Changes to an antibody Fv modelled against a phage integrase domain protein

The target is a phage integrase central domain-containing protein from Orbaceae.

Target sequence, possibly a single domain: MSTFKKVATDWFKVKSSKGLIEITLKGIWNSLELHIFPYIGNSSIFKIKAKDFTKVMEPLRANGKLETIKRLCQRINEIMFML

Starting Fv, numbered sequentially along each chain: VH: QVQLQQSDAELVKPGASVKISCKASGYPIQYYEMHWAKQKPEQGLEWIGYIFLGKGDIKYNEKFKGKATLTADKSSSTAYMQLNSLTSEDSAVYFCKRSPYGHWGQGTTLTVSS VL: DIQMTQSPASLSVSVGETVTITCRASENIDIFLAWYQQKQGKSPQLLVYAASLLEDGVPSRFSGSGSGTQYSLKINSLQSEDFGSYYCQHSENYPYTFGGGTRLEIK

A model of the two together, with the target as the first chain:
């Protein structure tokens, strides 16, 4: 079973092996653990839909963090395209 | 700054119940999982479960089902763990922790003594 | 349930030595492994998460490694403030079990 959390981990390992700057890599992983995994981490990646991200982004919308939402959406798209 | 403040130590008799509180400050509790752990000197740390108000989700370690009940109150920013039917095996230090970054409360010592 | 077997249970060493503590998982936990330090009378403090990522503010003499079922925490050039207990914990699937702990004592 391919959960979002498992695919995100594979994506993270690929990014780590390509020599990305450690601070950037930690920042990406921290964002996934803090904002994404609590809501969809254990969900089947084949069942995740756009509406599932409404709850994920709520804390960020409440604080006006539009750029952070944009970057997280980019990372989620990269992870979803790994399959 | 994230801070978790737990209720004071408890001394109780066997068969009683106790409710340990964990007051969160520096973040809104409805958006993050709150985990609980038990620590006995001889057995180390045990994961009890978590409560996540934002998803309406509560999960227990099977070992603690029926023993522990997790609740939380968004308006007071406080998570609670009730322990029922206490025995000497429940004597331990209990911690709350916000996932994922390991912000821990200071611990609450429970002593169950006849 | 995934069981975490931590070794050694205790270790007596001198300041300046290098120490390795291990955790073995009964099942694949990928990178979902954290290491905590706990000083006597205090709550645990995060050292390492995702098997190898160092928490901000943790000295670089600490490092984590491993994947699959075998994980290690290494402490180079021990300092006096490093003595205490160490625990691993996995977060692959519920329950999120801890290793049995390692007591690190001054020789």
């Amino acid at each position: 079973m391919s959960t979002f959390k498992k695919v995100a981990t594979d994506w993270f390992k690929v990014k780590s092996s390509k020599g990305l700057i450690e601070i950037t890599l930690k920042g990406i992983w921290n964002s996934l653990e803090l904002h994404i995994f609590p809501y969809i981490g254990n969900s089947s990646i084949f069942k995740i839909k756009a509406k599932d991200f409404t709850k994920v982004m709520e804390p960020l919308r409440a604080n006006g963090k539009l750029e952070t939402i944009k970057r997280l959406c980019q990372r989620i798209n990269e992870i979803m395209f790994m399959l | 700054q994230v801070q978790l403040q737990q209720s004071d130590a408890e001394l109780v008799k066997p068969g009683a119940s106790v409710k340990i509180s964990c007051k969160a400050s520096g973040y809104p509790i409805q958006y993050y999982e709150m985990h609980w752990a038990k620590q006995k000197p001889e057995q180390g740390l045990e994961w009890i479960g978590y409560i996540f108000l934002g998803k309406g989700d509560i999960k227990y370690n099977e070992k603690f089902k029926g023993k522990a009940t997790l609740t939380a109150d968004k308006s007071s920013s406080t998570a609670y763990m009730q322990l029922n039917s206490l025995t000497s095996e429940d004597s331990a230090v209990y911690f709350c922790k916000r996932s994922p970054y390991g912000h821990w409360g200071q611990g609450t010592t429970l002593t169950v003594s006849s | 349930d995934i069981q975490m077997t931590q070794s050694p249970a205790s270790l007596s060493v001198s300041v300046g030595e290098t120490v390795t503590i291990t955790c073995r998982a009964s099942e694949n936990i990928d990178i979902f492994l954290a290491w905590y330090q706990q000083k006597q009378g205090k709550s645990p403090q995060l050292l390492v998460y995702a098997a190898s990522l160092l928490e901000d503010g943790v000295p670089s003499r600490f490092s984590g490694s491993g994947s699959g079922t075998q994980y290690s925490l290494k402490i180079n050039s021990l300092q006096s403030e490093d003595f205490g207990s160490y625990y691993c914990q996995h977060s692959e699937n519920y329950p999120y079990t801890f290793g049995g702990g390692t007591r690190l004592e001054i020789k």

All structures and binding effects here are model predictions, and experiments could show something different.

1. The first mutant changes VL aspartate 30 to threonine and VL phenylalanine 32 to methionine. Asp30 touches target Thr9 and forms a salt bridge with Lys13, close to the like-charged Asp10. Phe32 lies against target Lys5, Thr9, Trp29 and Phe37. Predicted binding is far weaker, so the starting Fv remains the parent sequence. The model cannot place the mutant reliably, perhaps because it lacks the charge pair, the broad ring or both.

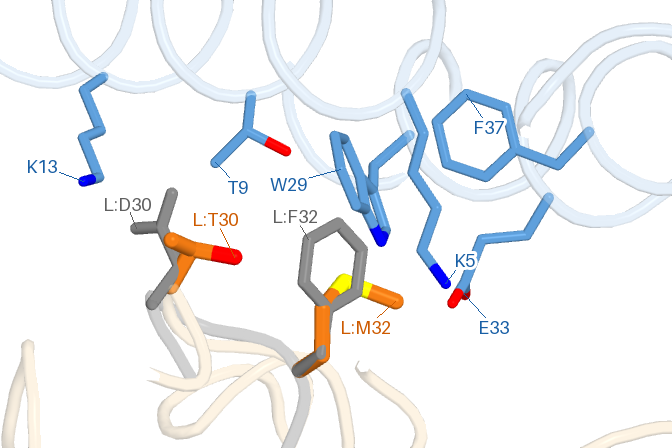
VL Asp30 to threonine and Phe32 to methionine are overlaid on the parent pose near target Thr9, Lys13 and Trp29, with old side chains gray, new ones orange and target residues blue. These views use one predicted model apiece and draw its polar contacts as dashes; the text follows the consensus of the predictions, so the two can differ.

2. VH proline 100 goes to tryptophan and VH tyrosine 101 to threonine, both in CDR-H3. Pro100 rests on target Glu33 and Leu34, while Tyr101 has no consistent partner. This mutant is predicted to bind far worse and is dropped. Its placement is uncertain, but trading a small, rigid residue for a bulky one may reshape the loop.

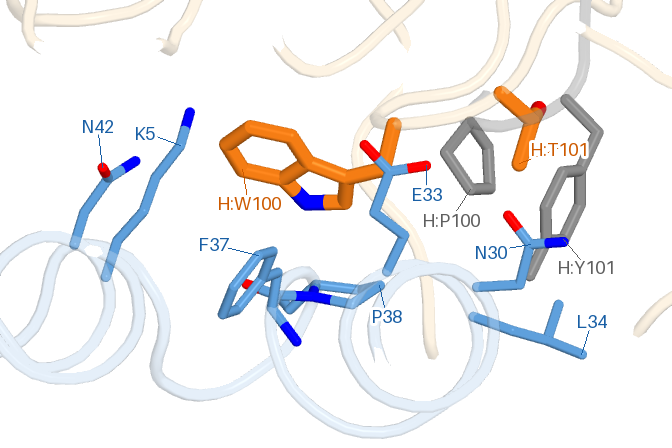
VH Pro100 to tryptophan and Tyr101 to threonine appear with target Glu33, Leu34 and Phe37.

3. Here VH glycine 54 changes to glutamate and VH proline 100 to valine. Gly54 grazes target Tyr39 and Lys55, and Pro100 meets target Glu33 and Leu34. By the model, the mutant is less likely to bind, and the parent sequence stays. No dependable pose emerges. Valine lacks proline's backbone constraint, though the glutamate could equally be responsible.

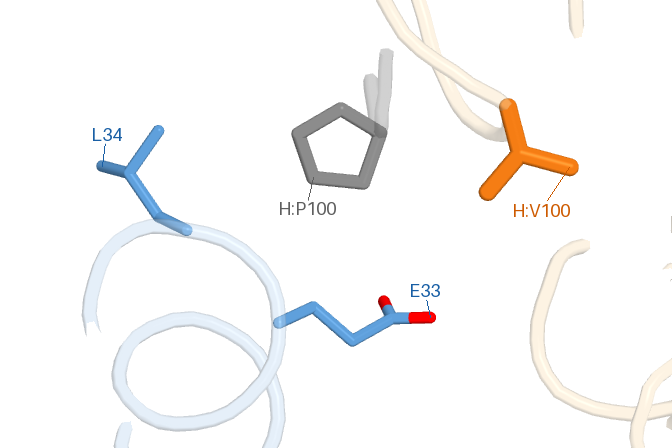
VH Pro100 to valine is overlaid on the parent pose beside target Glu33 and Leu34.

4. This mutant pairs VH tyrosine 101 to phenylalanine with VL tyrosine 49 to leucine. Tyr101 has no stable contact, whereas the framework residue Tyr49 touches target Trp29 and hydrogen bonds to Asn30. Predicted binding is about the same, and neither change is kept. Leu49 retains only the Trp29 contact, and Phe101 reaches target Glu33. VL Glu55 gains a salt bridge to target Lys26, while the VL Leu54 backbone switches its hydrogen bond from target Lys26 to Glu22. Gains and losses plausibly cancel.

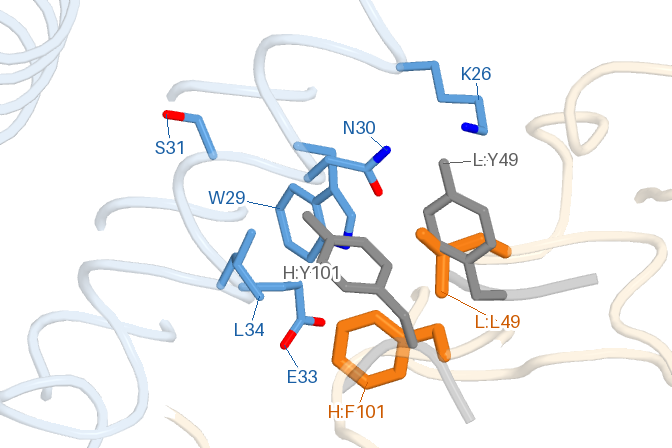
VL Tyr49 to leucine and VH Tyr101 to phenylalanine appear with target Trp29, Asn30 and Glu33.

5. VH proline 100, which sits against target Glu33 and Leu34, changes to tyrosine alone. The mutant is predicted to bind worse and is set aside. Its contacts cannot be assigned, but the loss now belongs to this position. All three replacements are consistent with a preference for proline's compact, rigid ring.

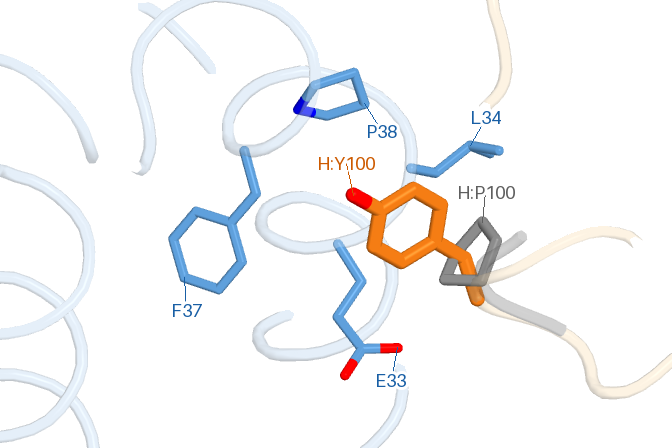
VH Pro100 to tyrosine appears with target Glu33, Leu34, Phe37 and Pro38.

6. VL glutamate 55 and VL serine 91 both change to aspartate. Glu55 skims target Lys26, and the Ser91 backbone hydrogen bonds to target Lys5. The model makes binding far less likely, so both are discarded. There is no trustworthy pose, although Asp91 might bring a negative charge too near target Glu33.

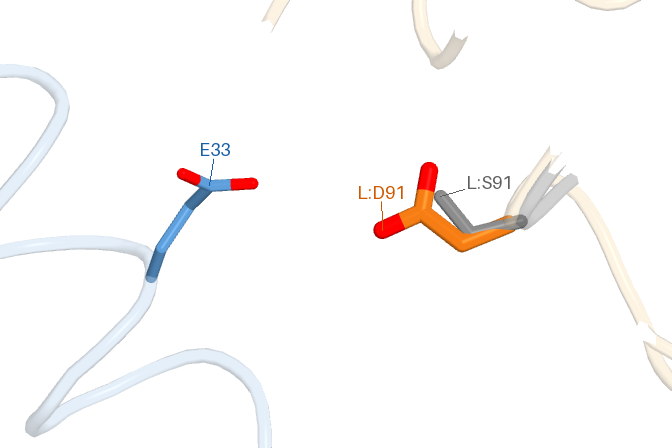
VL Ser91 to aspartate is overlaid on the parent pose near target Glu33.

7. In CDR-H2, VH phenylalanine 52 goes to valine and VH lysine 55 to isoleucine. Phe52 covers target Pro38 and Tyr39, and Lys55 hydrogen bonds to that tyrosine's backbone. Predicted binding is much weaker, and the parent sequence stands. The complex is poorly defined, but valine probably cannot span both target rings, and an isoleucine side chain cannot donate a hydrogen bond.

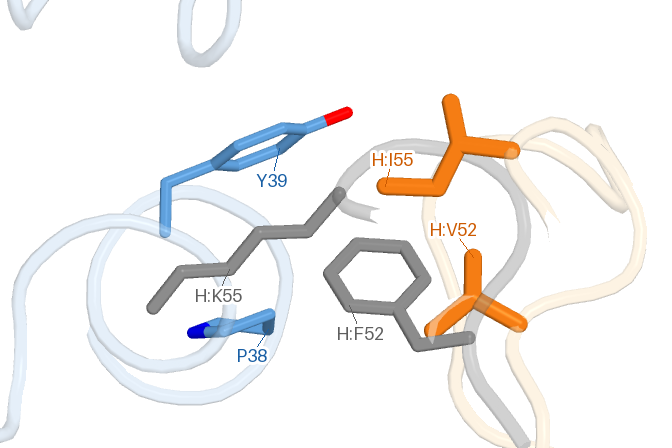
VH Phe52 to valine and Lys55 to isoleucine are overlaid on the parent pose by target Pro38 and Tyr39.

8. VL aspartate 30 changes to serine and VL tyrosine 94 to asparagine. Asp30 pairs with target Lys13, while Tyr94 brushes target Asn42. The mutant is predicted to bind far worse and is not kept. With no settled pose, the missing salt bridge is only a suspect, as in mutant 1.

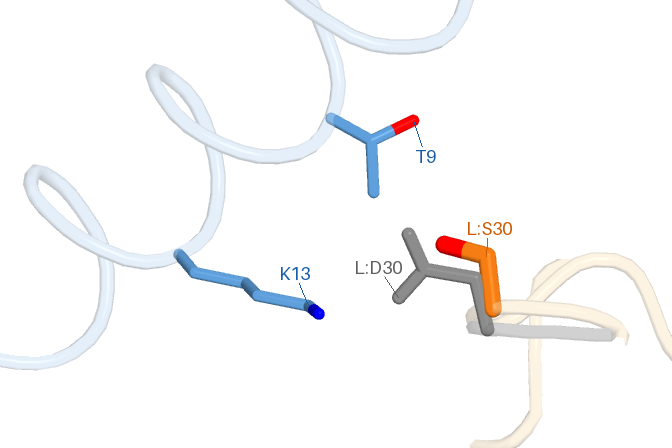
VL Asp30 to serine is overlaid on the parent pose by target Thr9 and Lys13.

9. VL glutamate 92 goes to tyrosine and VL tyrosine 96 to leucine. Both original residues lightly touch target Lys5. Binding is far less likely by the model, and the pair is dropped. No reliable complex results, and such marginal contacts do not explain the loss.

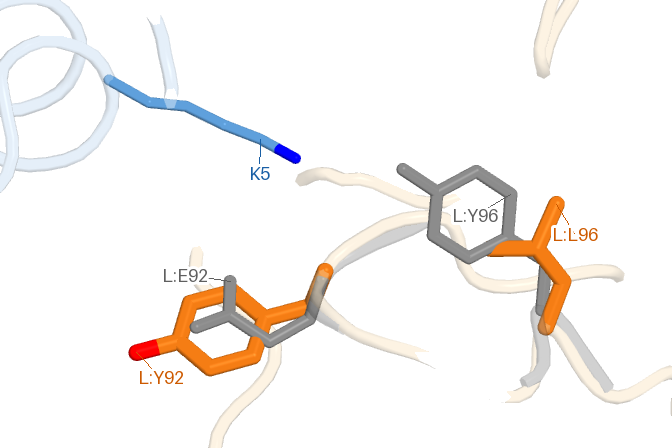
VL Glu92 to tyrosine and Tyr96 to leucine are overlaid on the parent pose near target Lys5.

10. VH proline 28 changes to leucine and VH glycine 54 to alanine. Pro28 has no regular partner, and Gly54 grazes target Tyr39 and Lys55. This mutant is predicted to bind better and becomes the parent sequence. Leu28 just reaches target Asn63, Ala54 brushes target Tyr39, and VL Leu53 loses its contact with target Phe12. These contacts do not account for the gain, which might instead reflect loop shape.

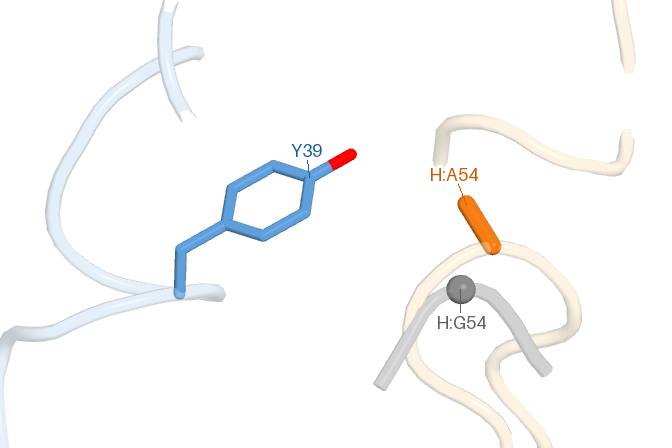
VH Gly54 to alanine appears beside target Tyr39.

11. VH arginine 98, in faint contact with target Leu34, changes to proline. Predicted binding is weaker, so arginine stays. The model finds no firm pose. Proline removes a backbone hydrogen bond donor and may distort the base of CDR-H3.

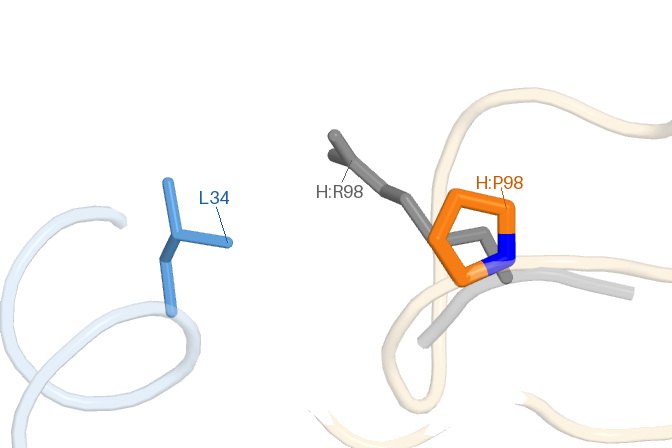
VH Arg98 to proline appears near target Leu34.

12. VL phenylalanine 32 goes to isoleucine and VL tyrosine 49 to phenylalanine. In the current parent sequence, Phe32 touches target Lys5, Trp29 and Phe37. Tyr49 lies along target Lys26, Trp29 and Asn30, hydrogen bonding to the last. The mutant is more likely to bind, by the model, and both changes carry forward. Ile32 keeps Lys5 and Trp29, and Phe49 keeps all three neighbours without the hydrogen bond. VH Tyr101 gains a hydrogen bond to target Trp29, which VL Ile31 and Leu53 no longer rest on. VL Asp30 and Ile31 pick up packing against target Thr9 and Lys13, respectively. The two nonpolar side chains may let the loops settle more favorably around the tryptophan.

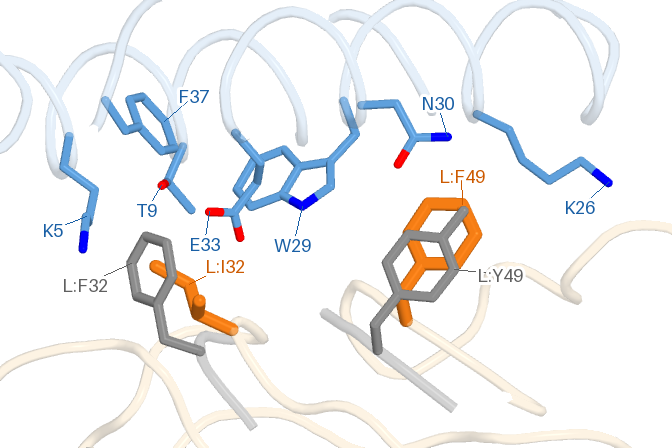
VL Phe32 to isoleucine and Tyr49 to phenylalanine appear with target Lys5, Lys26, Trp29 and Asn30.

13. This mutant combines VH tyrosine 31 to arginine with VL asparagine 93 to valine. Tyr31 leans on target Pro59, and Asn93 skims target Asn42. It is predicted to bind much worse, and neither change survives. Its position is unresolved. Aromatic rings stack well on proline, so losing Tyr31 may matter, as may removing a polar partner for Asn42.

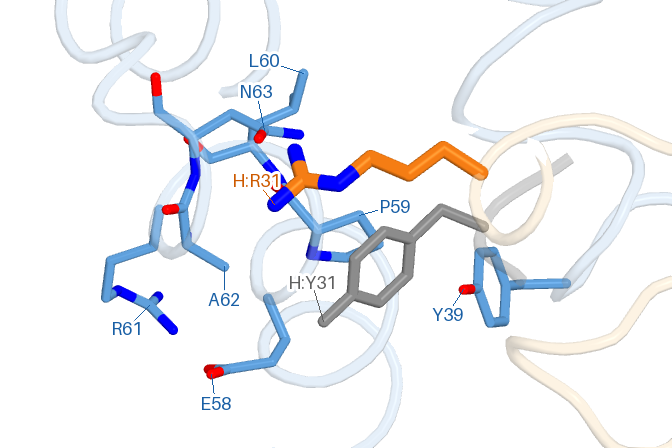
VH Tyr31 to arginine is overlaid on the parent pose near target Glu58, Pro59 and Asn63.

14. VH glutamate 33, which lies against target Pro38, changes to aspartate. Predicted binding is far weaker, leaving the parent sequence unchanged. No clear pose is available, but since the charge is preserved, the shorter side chain is the likely problem.

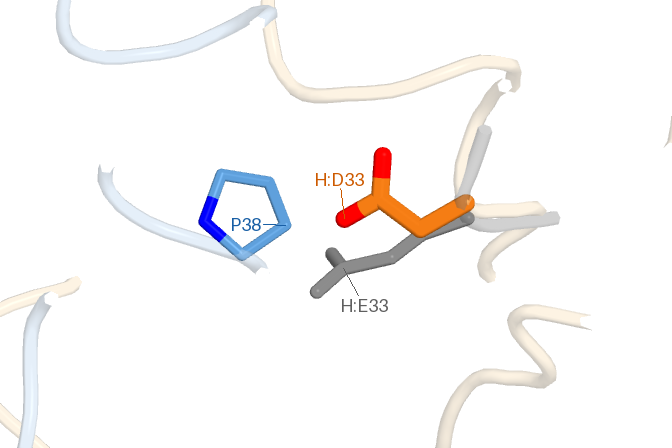
VH Glu33 to aspartate appears beside target Pro38.

15. VH leucine 28 goes to lysine and VL leucine 53 to phenylalanine. Leu28 brushes target Asn63, while Leu53 now contacts target Phe12, Glu22, Leu25 and Lys26. By the model, the mutant is about as likely to bind, and it is not adopted. Lys28 finds no lasting partner, Phe53 adds target Trp29, and VL Tyr94 settles against target Asn42. However, VH Tyr101 loses its hydrogen bond to Trp29, and VL Ile31 loses target Thr9 and Lys13, which may offset the extra packing.

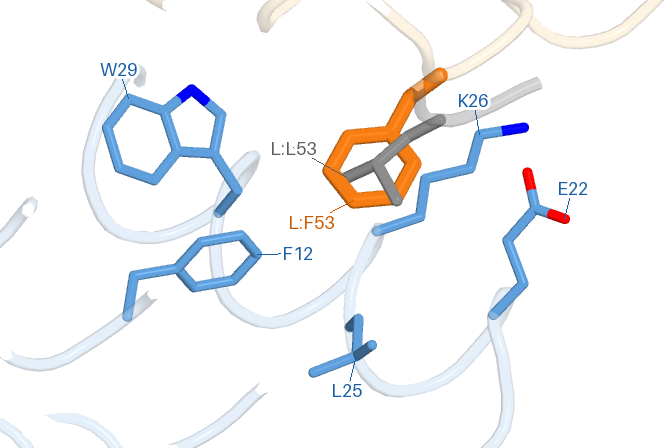
VL Leu53 to phenylalanine appears with target Phe12, Glu22, Leu25, Lys26 and Trp29.

16. VL aspartate 30 changes to glutamine and VL leucine 54 to arginine. Asp30 touches target Thr9 and pairs with Lys13, and the Leu54 backbone hydrogen bonds to target Glu22 and Lys26. The mutant is predicted to bind far worse and is rejected. It has no convincing pose. Both changes make VL more positive near target lysines, so electrostatics is a reasonable guess.

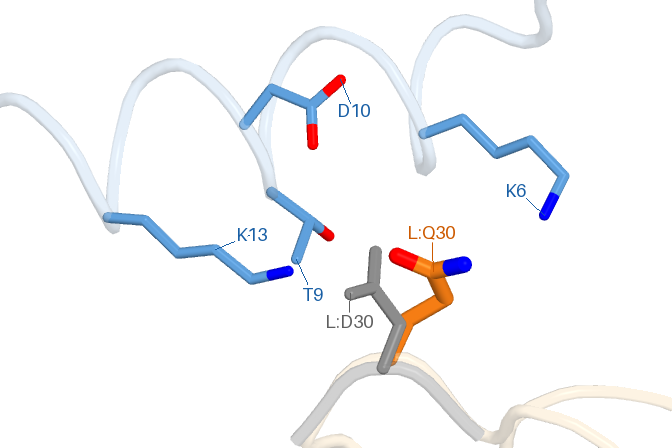
VL Asp30 to glutamine is overlaid on the parent pose by target Lys6, Thr9, Asp10 and Lys13.

17. VH glutamate 33, in contact with target Pro38, changes to glutamine. Predicted binding is stronger, making this the parent sequence. Gln33 keeps the Pro38 contact, VL Tyr94 gains packing against target Asn42, and VH Lys55 loses a hydrogen bond to the Pro38 backbone. Together with mutant 14, this suggests that the site beside the nonpolar proline suits glutamate's length but prefers no charge.

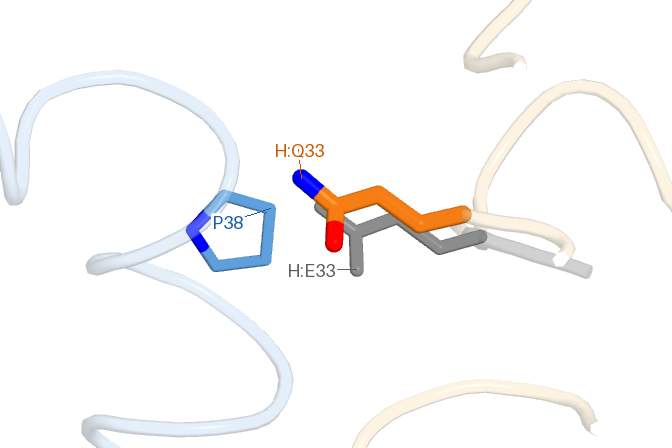
VH Glu33 to glutamine appears beside target Pro38.

18. VL phenylalanine 49, lying along target Lys26, Trp29 and Asn30, changes back to tyrosine. The mutant is less likely to bind, by the model, so phenylalanine stays. Tyr49 keeps those contacts and restores the Asn30 hydrogen bond, while VL Leu53 trades target Glu22 for Trp29. The bond may not repay the cost of stripping water from the hydroxyl or shifting nearby packing.

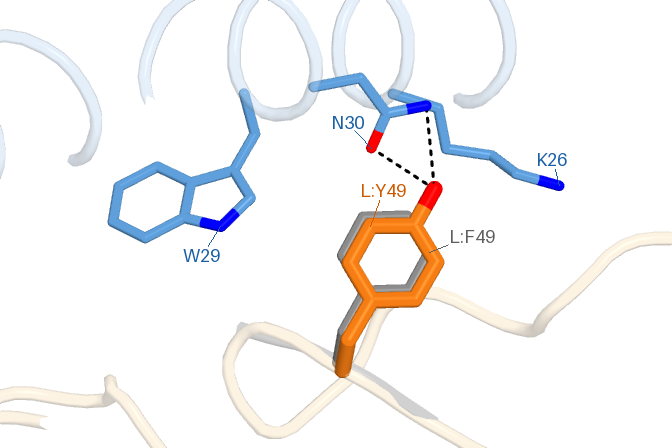
VL Phe49 to tyrosine appears with target Lys26, Trp29 and Asn30.

The best design is mutant 17, which carries VH Leu28, Gln33 and Ala54 with VL Ile32 and Phe49. It is predicted to bind far better than the starting Fv, although confidence in its modelled interface is moderate.

Final sequence: VH: QVQLQQSDAELVKPGASVKISCKASGYLIQYYQMHWAKQKPEQGLEWIGYIFLAKGDIKYNEKFKGKATLTADKSSSTAYMQLNSLTSEDSAVYFCKRSPYGHWGQGTTLTVSS VL: DIQMTQSPASLSVSVGETVTITCRASENIDIILAWYQQKQGKSPQLLVFAASLLEDGVPSRFSGSGSGTQYSLKINSLQSEDFGSYYCQHSENYPYTFGGGTRLEIK

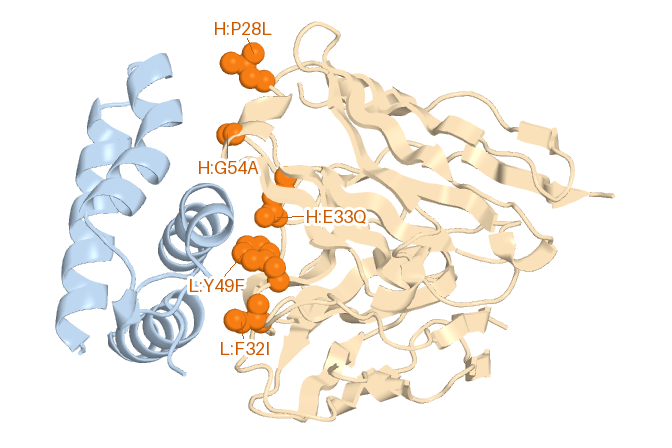
The final complex shows the target in pale blue and the binder in pale orange, with side chains that differ from the start as orange spheres.

Against this target, the predictions favor nonpolar side chains around its Trp29, supplied by VL Ile32, Phe49 and Ala50, with a hydrogen bond from VH Tyr101. Nearby, the acidic VL Asp30 and Asp56 pair with target Lys13 and Lys26. Every mutant replacing Asp30 has far weaker predicted binding, though each includes a second change.

On VH, the model favors compact, rigid Pro100 against target Glu33 and the long, neutral Gln33 against target Pro38. The favored design also retains aromatic rings, with VH Phe52 over target Pro38 and Tyr39 and VH Tyr31 on target Pro59.

The clearest things to avoid, by these predictions, are shortening VH residue 33 to aspartate, replacing VH Pro100, putting proline at VH 98 and restoring the hydroxyl at VL 49. Paired changes also argue for caution in CDR-L3, even where contacts look slight. An added hydrogen bond or a larger ring does not by itself mean stronger predicted binding.